# Exploring a minibinder interface on the endoribonuclease YbeY

The target, endoribonuclease YbeY from Actinomycetes: MGIEVLNESGESADVSSLSRLSRFVLDRMRIHPQAELCVKLVDPETIATLNAQWMDGTGPTDVLAFPMDELRPSPGSEEPAPGVVGDVVLCPRVAAGQAAAHGQSAQDEIDLLLIHGVLHLLGFDHAEPEEHREMFGLQARLLGEWQGVRRGEEPSEPAREQGSAVRRIPPTSASEAEA

The starting minibinder, 67 residues long: MSEEERAEAYGRRRIREAYEEFKARGEKPTFEDYKALFKEVEERGVSYQTFKRLFQEIFGIPVPDLV

Here is the predicted structure of the unmutated complex.
């Protein structure tokens, strides 16, 4: 199975829904159906430890993204390549604290952070403002379409890659996440 | 011995060799080192889940998806 979602956070979470969201995002981004992705929900202490170890960060954060093969969306005429997308680590307790500030439910905040983390694994967190703006635009479209799927609406056609340059990606701390 | 068991035995030996190299230099691995080591052992059939387990066991460092 290409996607694994585990909840070890001690908080309530719908892992089946997050697994379907992960599949939705990877499909819309034209990533190989068997590409491996692990999503793990953890408590604040666990994510703080990973943040310190790999990011030189301090304290808990909402999401960390660990890209492995640096997979990218396939151009429209090419077959996608399989591989390991990487790991997304989420902290629901931190996300719940942020939900009120963003005017979103706790579930919508978790969904947003998952989309954000996956897009980081696919190379959509760039220092340049235009690429950064493109990432947030895509993130908002994916979230909106996903919310429609949850309500029983038909999804739109997948987004096409929109001028992003292919770049190598370091591990990403979600303290940089902008919902 | 199954192919999975052979891959794990290889992976364990190679990851321990890497650990001893970092230890000898007094250095800890970066995430780029982590990724490079995975790609090396993956070529011999070590899965990412097996790699994460062995890396954490041998290096004693928390990994992105702790078991």

The site on the target combined a hydrophobic patch (Trp54, Phe66, Pro67, Met68 and Val84) with the acidic Asp69, Glu70 and Asp87. The binder covered it with its second and third helices, while its C-terminal loop reached toward a target strand carrying Cys38 and Lys40.

All structures and outcomes here were computed, and none was checked by experiment. Each mutant was made by substituting binder residues in the running best, then compared with that design.

## Pro62→Arg

In the binder's loop, Pro62 rested against target Thr49 and Gln53 and made a backbone hydrogen bond to Trp54. The mutant scored below the starting design, which was kept. Arginine hydrogen-bonded to target Thr46, Gln53 and Trp54, but these polar links apparently did not make up for the lost packing.

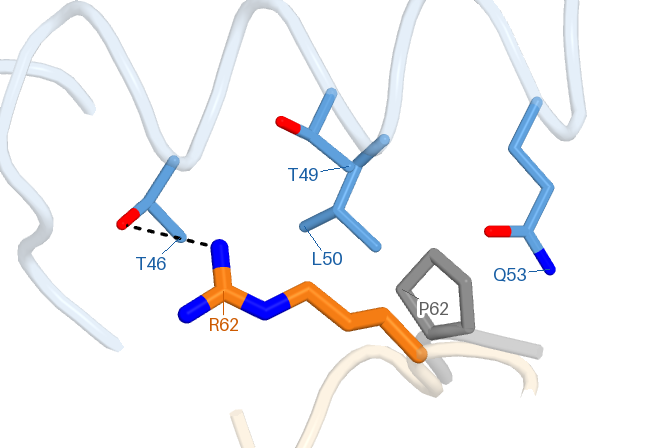
Pro62→Arg, with the old side chain gray, the new one orange, and target Thr46, Thr49, Leu50 and Gln53 blue. Dashes in these pictures mark polar contacts in a single prediction; the text goes by what most predictions agree on, which may be fewer bonds.

## Glu42→Arg and Pro62→Leu

Glu42, on helix 2, sat near the like-charged target Asp69, while Pro62 lay against target Thr49 and Gln53. This pair ranked better and became the running best. Arg42 formed a salt bridge with Asp69, and Leu62 packed against target Thr49 and Leu50 while keeping its backbone bond. Binder Asp65 also gained hydrogen bonds to the backbone of target Val39 and Lys40. The charge reversal, the nonpolar packing or both may have helped.

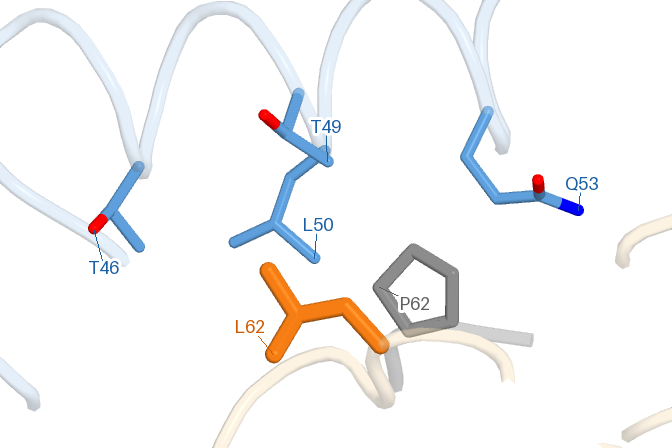
Pro62→Leu beside target Thr46, Thr49, Leu50 and Gln53.

## Tyr34→Phe, Lys35→Leu, Phe38→Asp and Pro64→Ala

Binder Tyr34, Lys35 and Phe38 all touched target Met68, and respectively Trp54, Glu70 and Val84. Pro64 met target Phe66 and Asp87. The mutant was far inferior by the score, and it could not be placed reliably on the target. Putting aspartate against a hydrophobic surface is one plausible cause among the four changes.

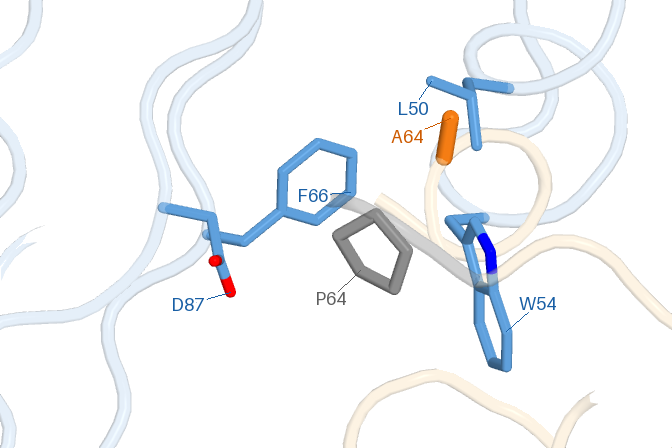
Pro64→Ala, overlaid on the earlier pose, with target Leu50, Trp54, Phe66 and Asp87.

## Phe31→Val and Val67→Tyr

Phe31, on helix 2, spanned target Trp54, Phe66, Pro67 and Met68, and the binder's terminal Val67 touched target Glu4 and Leu6. The result ranked worse. Val31 reached only Trp54, Tyr67 merely grazed target Glu8 and Lys40, and binder Asp65 lost its bonds to the target backbone. Valine was probably too small to stand in for the ring, though the tail may share the blame.

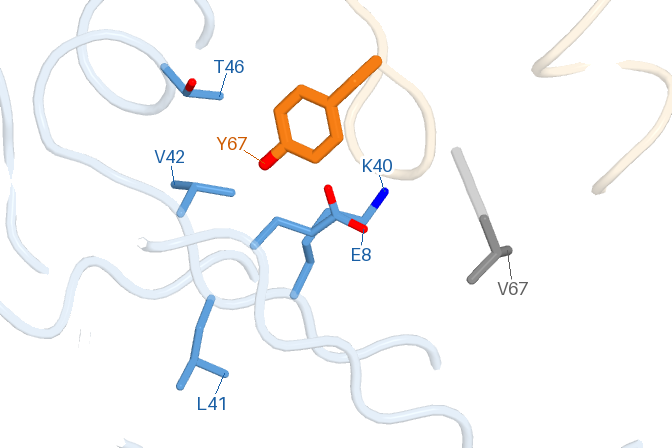
Val67→Tyr near target Glu8, Lys40 and Thr46, with the old binder overlaid on the new pose.

## Pro64→Tyr

The loop residue Pro64 nestled against target Phe66 and Asp87. This single substitution scored far below the running best. Tyrosine kept both partners and added target Leu50, Val89 and a backbone bond to Lys40, but binder Asp65 lost contacts along target Cys38, Val39 and Lys40. The bulky ring seems to have gained its contacts at the expense of the loop's fit.

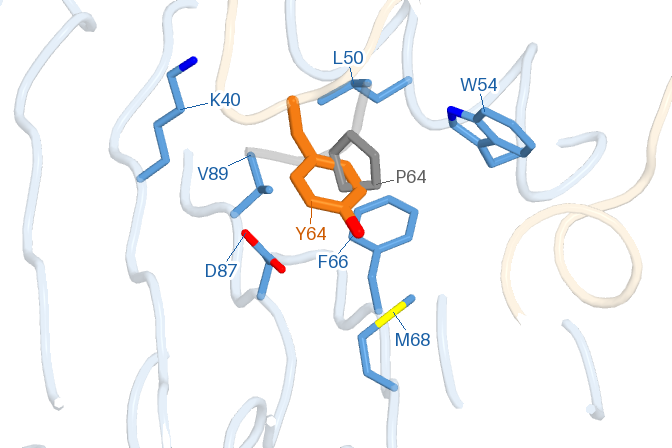
Pro64→Tyr among target Lys40, Leu50, Phe66, Asp87 and Val89.

## Lys39→Ile, Arg42→Lys, Tyr48→Gln and Phe55→Lys

On helix 2, Lys39 brushed target Met68 and Asp69, and Arg42 paired with Asp69. On helix 3, Tyr48 contacted target Met68, Val84 and Asp87, and Phe55 leaned on target Trp54. The mutant ranked far worse, with no dependable binding arrangement predicted. Replacing two aromatic rings with polar side chains likely removed important packing.

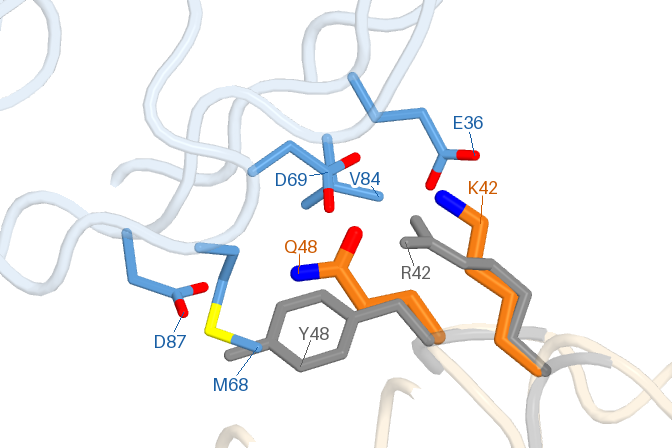
Tyr48→Gln and Arg42→Lys, overlaid on the earlier pose, with target Met68, Asp69, Val84 and Asp87.

## Lys35→Arg

Lys35 lay across target Met68 and formed a salt bridge with Glu70. Arginine proved superior by the score and was carried forward. It preserved both interactions and added a hydrogen bond to the backbone of target Pro67. Its broad guanidinium group can serve several acceptors at once, which may explain the gain in this background.

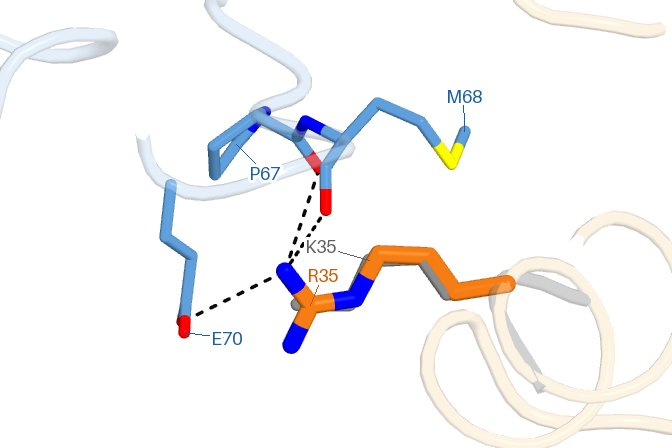
Lys35→Arg beside target Pro67, Met68 and Glu70.

## Leu62→Thr, Pro64→Leu, Asp65→Ser and Val67→Ile

Along the loop, Leu62 touched target Thr49, Leu50 and Trp54, and Pro64 met target Phe66 and Asp87. Asp65 lay along the strand bearing target Lys40, and Val67 reached target Leu6. The combination scored below the running best. The binder shifted, leaving Thr62 and Ser65 without stable partners, while Leu64 moved onto target Trp54 and Ile67 took over Phe66 and Asp87. Binder Phe55 and Ile61 both lost Trp54, which may have outweighed the new contacts.

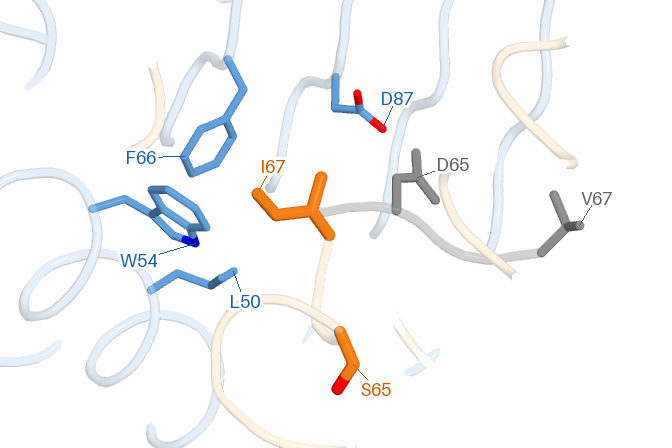
Val67→Ile and Asp65→Ser with target Leu50, Trp54, Phe66 and Asp87, the old binder overlaid on the new pose.

## Tyr34→Trp and Leu66→Arg

Tyr34 packed against target Trp54 and Met68, and binder Leu66 made a backbone hydrogen bond to target Lys40. This mutant ranked worse. Trp34 kept the same partners, whereas Arg66 traded the backbone bond for a salt bridge with target Glu4 and contact with Leu6. Binder Asp65 also lost target Cys38 and Val39, suggesting that the tail was drawn away from the strand.

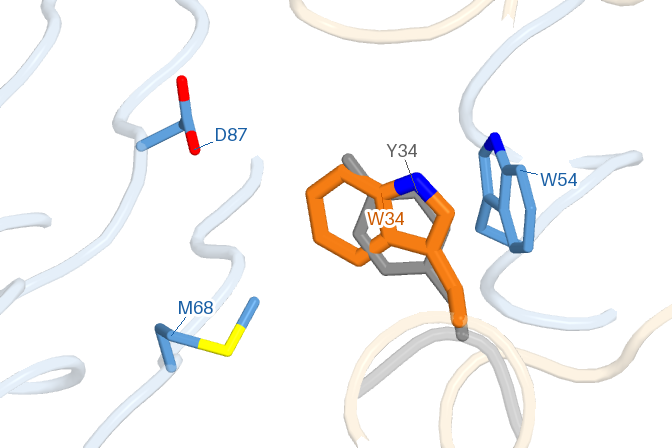
Tyr34→Trp with target Trp54, Met68 and Asp87.

## Tyr34→Gln and Ile61→Leu

Binder Tyr34 and Ile61 shared target Trp54, and also touched Met68 and Gln53, respectively. By the score, the pair was far inferior. Leu61 retained its partners, but Gln34 hardly reached the target, and binder Phe38 lost Met68. The missing aromatic ring is the likelier explanation, although it was not tested alone.

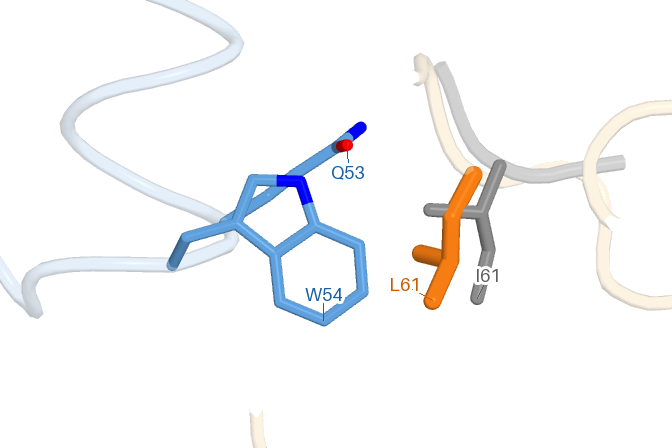
Ile61→Leu beside target Gln53 and Trp54.

## Arg35→Phe and Val67→Met

Arg35 engaged target Pro67, Met68 and Glu70, while binder Val67 touched target Leu6. The mutant scored far below the running best. Phe35 kept only the Met68 contact, Met67 moved to target Glu4 and Cys38, and binder Phe38 lost target Val84. A phenyl ring can supply neither the salt bridge nor the hydrogen bond, which probably contributed.

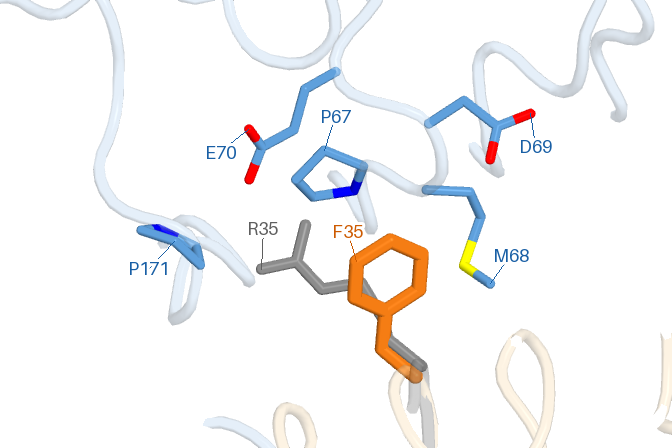
Arg35→Phe near target Pro67, Met68, Asp69 and Glu70.

## Tyr48→Phe, Lys52→Asp, Phe55→Asp and Leu66→Lys

From helix 3, Tyr48 hydrogen-bonded to target Asp87 and Lys52 formed a salt bridge with it. Phe55 touched target Trp54, and Leu66 bonded to target Lys40. These substitutions ranked far worse, and the binder's placement became uncertain. New negative charges facing an aspartate and a tryptophan were presumably a poor match.

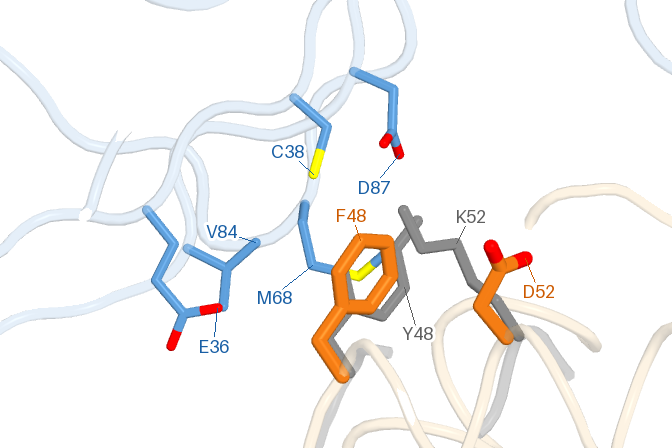
Tyr48→Phe and Lys52→Asp, overlaid on the earlier pose, with target Met68, Val84 and Asp87.

## Gln49→Arg, Phe55→Ile, Pro64→Tyr and Val67→Trp

Gln49, on helix 3, skimmed target Glu4 and Cys38. Phe55 met target Trp54, Pro64 met target Phe66 and Asp87, and Val67 met target Leu6. The score put this mutant far below the running best. Arg49, Ile55 and Tyr64 made no lasting contact, Trp67 made only glancing ones, and binder Leu62 lost its packing. Tyr64 had already fared badly alone, so it may again have disturbed the loop.

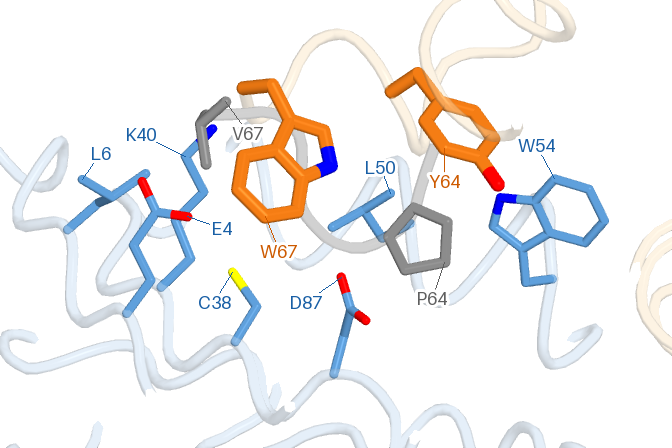
Val67→Trp and Pro64→Tyr with target Leu6, Cys38, Lys40, Trp54 and Asp87.

## Glu32→Asp, Lys39→Arg, Asp65→Ala and Leu66→Gly

On helix 2, Glu32 had no consistent partner and Lys39 only brushed target Met68 and Asp69. Asp65 bonded to target Val39 but sat near the like-charged Asp87, and Leu66 bonded to target Lys40. The mutant ranked better, and all four substitutions were carried forward.

Arg39 formed a salt bridge with target Glu70 and a hydrogen bond to the Met68 backbone. Ala65 gave up the Val39 bond but still packed against target Cys38, Lys40 and Asp87. Gly66 kept the backbone bond, and Asp32 remained unengaged. The new arginine contacts and the relief of repulsion near Asp87 are both plausible contributors.

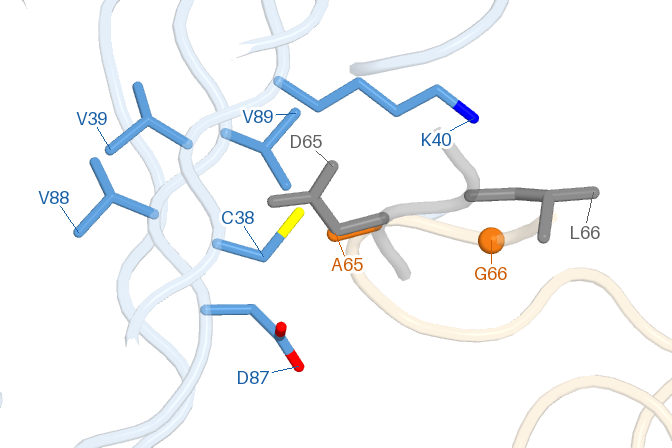
Asp65→Ala and Leu66→Gly beside target Cys38, Val39, Lys40 and Asp87.

## Arg35→Lys

Arg35 still contacted target Met68, Glu70 and the Pro67 backbone. Going back to lysine scored about level, so arginine stayed. Lys35 lost only the Pro67 hydrogen bond, which perhaps mattered less now that binder Arg39 held the same stretch of the target.

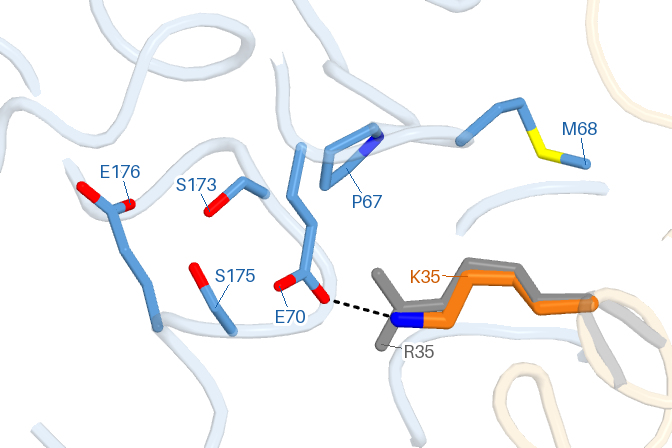
Arg35→Lys near target Pro67, Met68 and Glu70.

## Arg39→Lys and Ala65→Glu

Arg39 held target Met68 and Glu70, and Ala65 fitted against target Cys38, Lys40 and Asp87. This pair was inferior by the score. Lys39 made only faint contact, Glu65 exchanged the packing for a backbone bond to Lys40, and binder Arg35 lost its bond to target Pro67. Fewer links from helix 2, an acid restored near Asp87, or both could account for the decline.

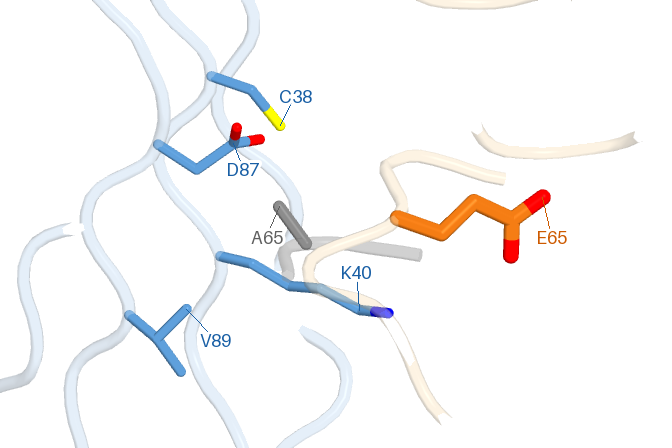
Ala65→Glu with target Cys38, Lys40, Asp87 and Val89.

## Arg35→Lys and Gly66→Pro

Arg35 touched target Pro67, Met68 and Glu70, and Gly66 made its backbone bond to target Lys40. The ranking was essentially unchanged, and the running best was retained. Lys35 again lacked the Pro67 bond, while Pro66 kept the Lys40 bond and added packing there. Position 66 seemed tolerant as long as that backbone contact survived.

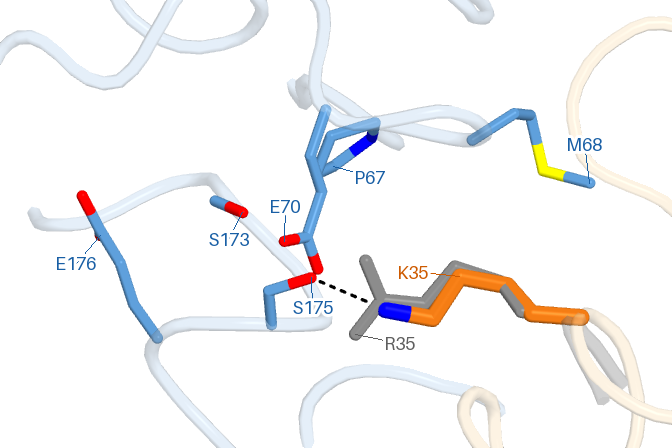
Arg35→Lys alongside target Pro67, Met68 and Glu70.

## The overall best design

The best design carried Glu32→Asp, Lys35→Arg, Lys39→Arg, Glu42→Arg, Pro62→Leu, Asp65→Ala and Leu66→Gly. It ranked far better than the start, and its interface was predicted with confidence.

Its sequence: MSEEERAEAYGRRRIREAYEEFKARGEKPTFDDYRALFREVRERGVSYQTFKRLFQEIFGILVPAGV

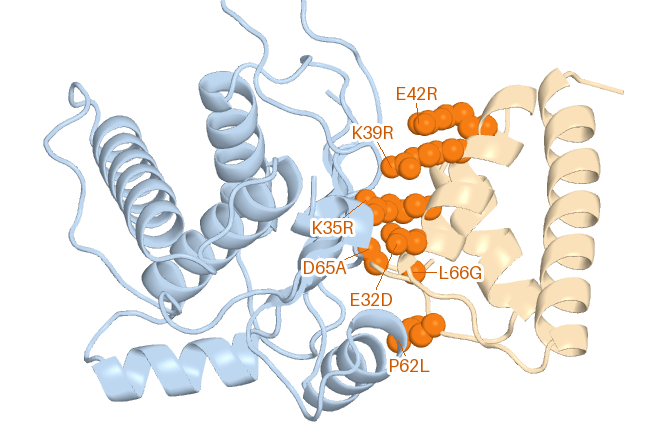
The whole final complex, with the target pale blue, the binder pale orange, and side chains that differ from the start as orange spheres.

## What YbeY wants from a binder

The predictions favor an aromatic core, with binder Phe31, Tyr34, Phe38, Tyr48 and Phe55 covering the patch around target Trp54 and Met68. Every mutant that put a small or polar residue there ranked worse, although each carried other changes too.

Around that core, they favor positive charge: binder Arg39 and either arginine or lysine at 35 facing target Glu70, Arg42 facing target Asp69, and Lys52 facing target Asp87. In the binder's loop, they favor aliphatic side chains at 61 and 62, proline at 64, a small neutral alanine at 65, and a residue at 66 that preserves the backbone bond to target Lys40.

The same predictions argue against stripping the aromatic rings, placing acids beside the target's acids, and putting a bulky residue at binder position 64, even when it adds contacts of its own.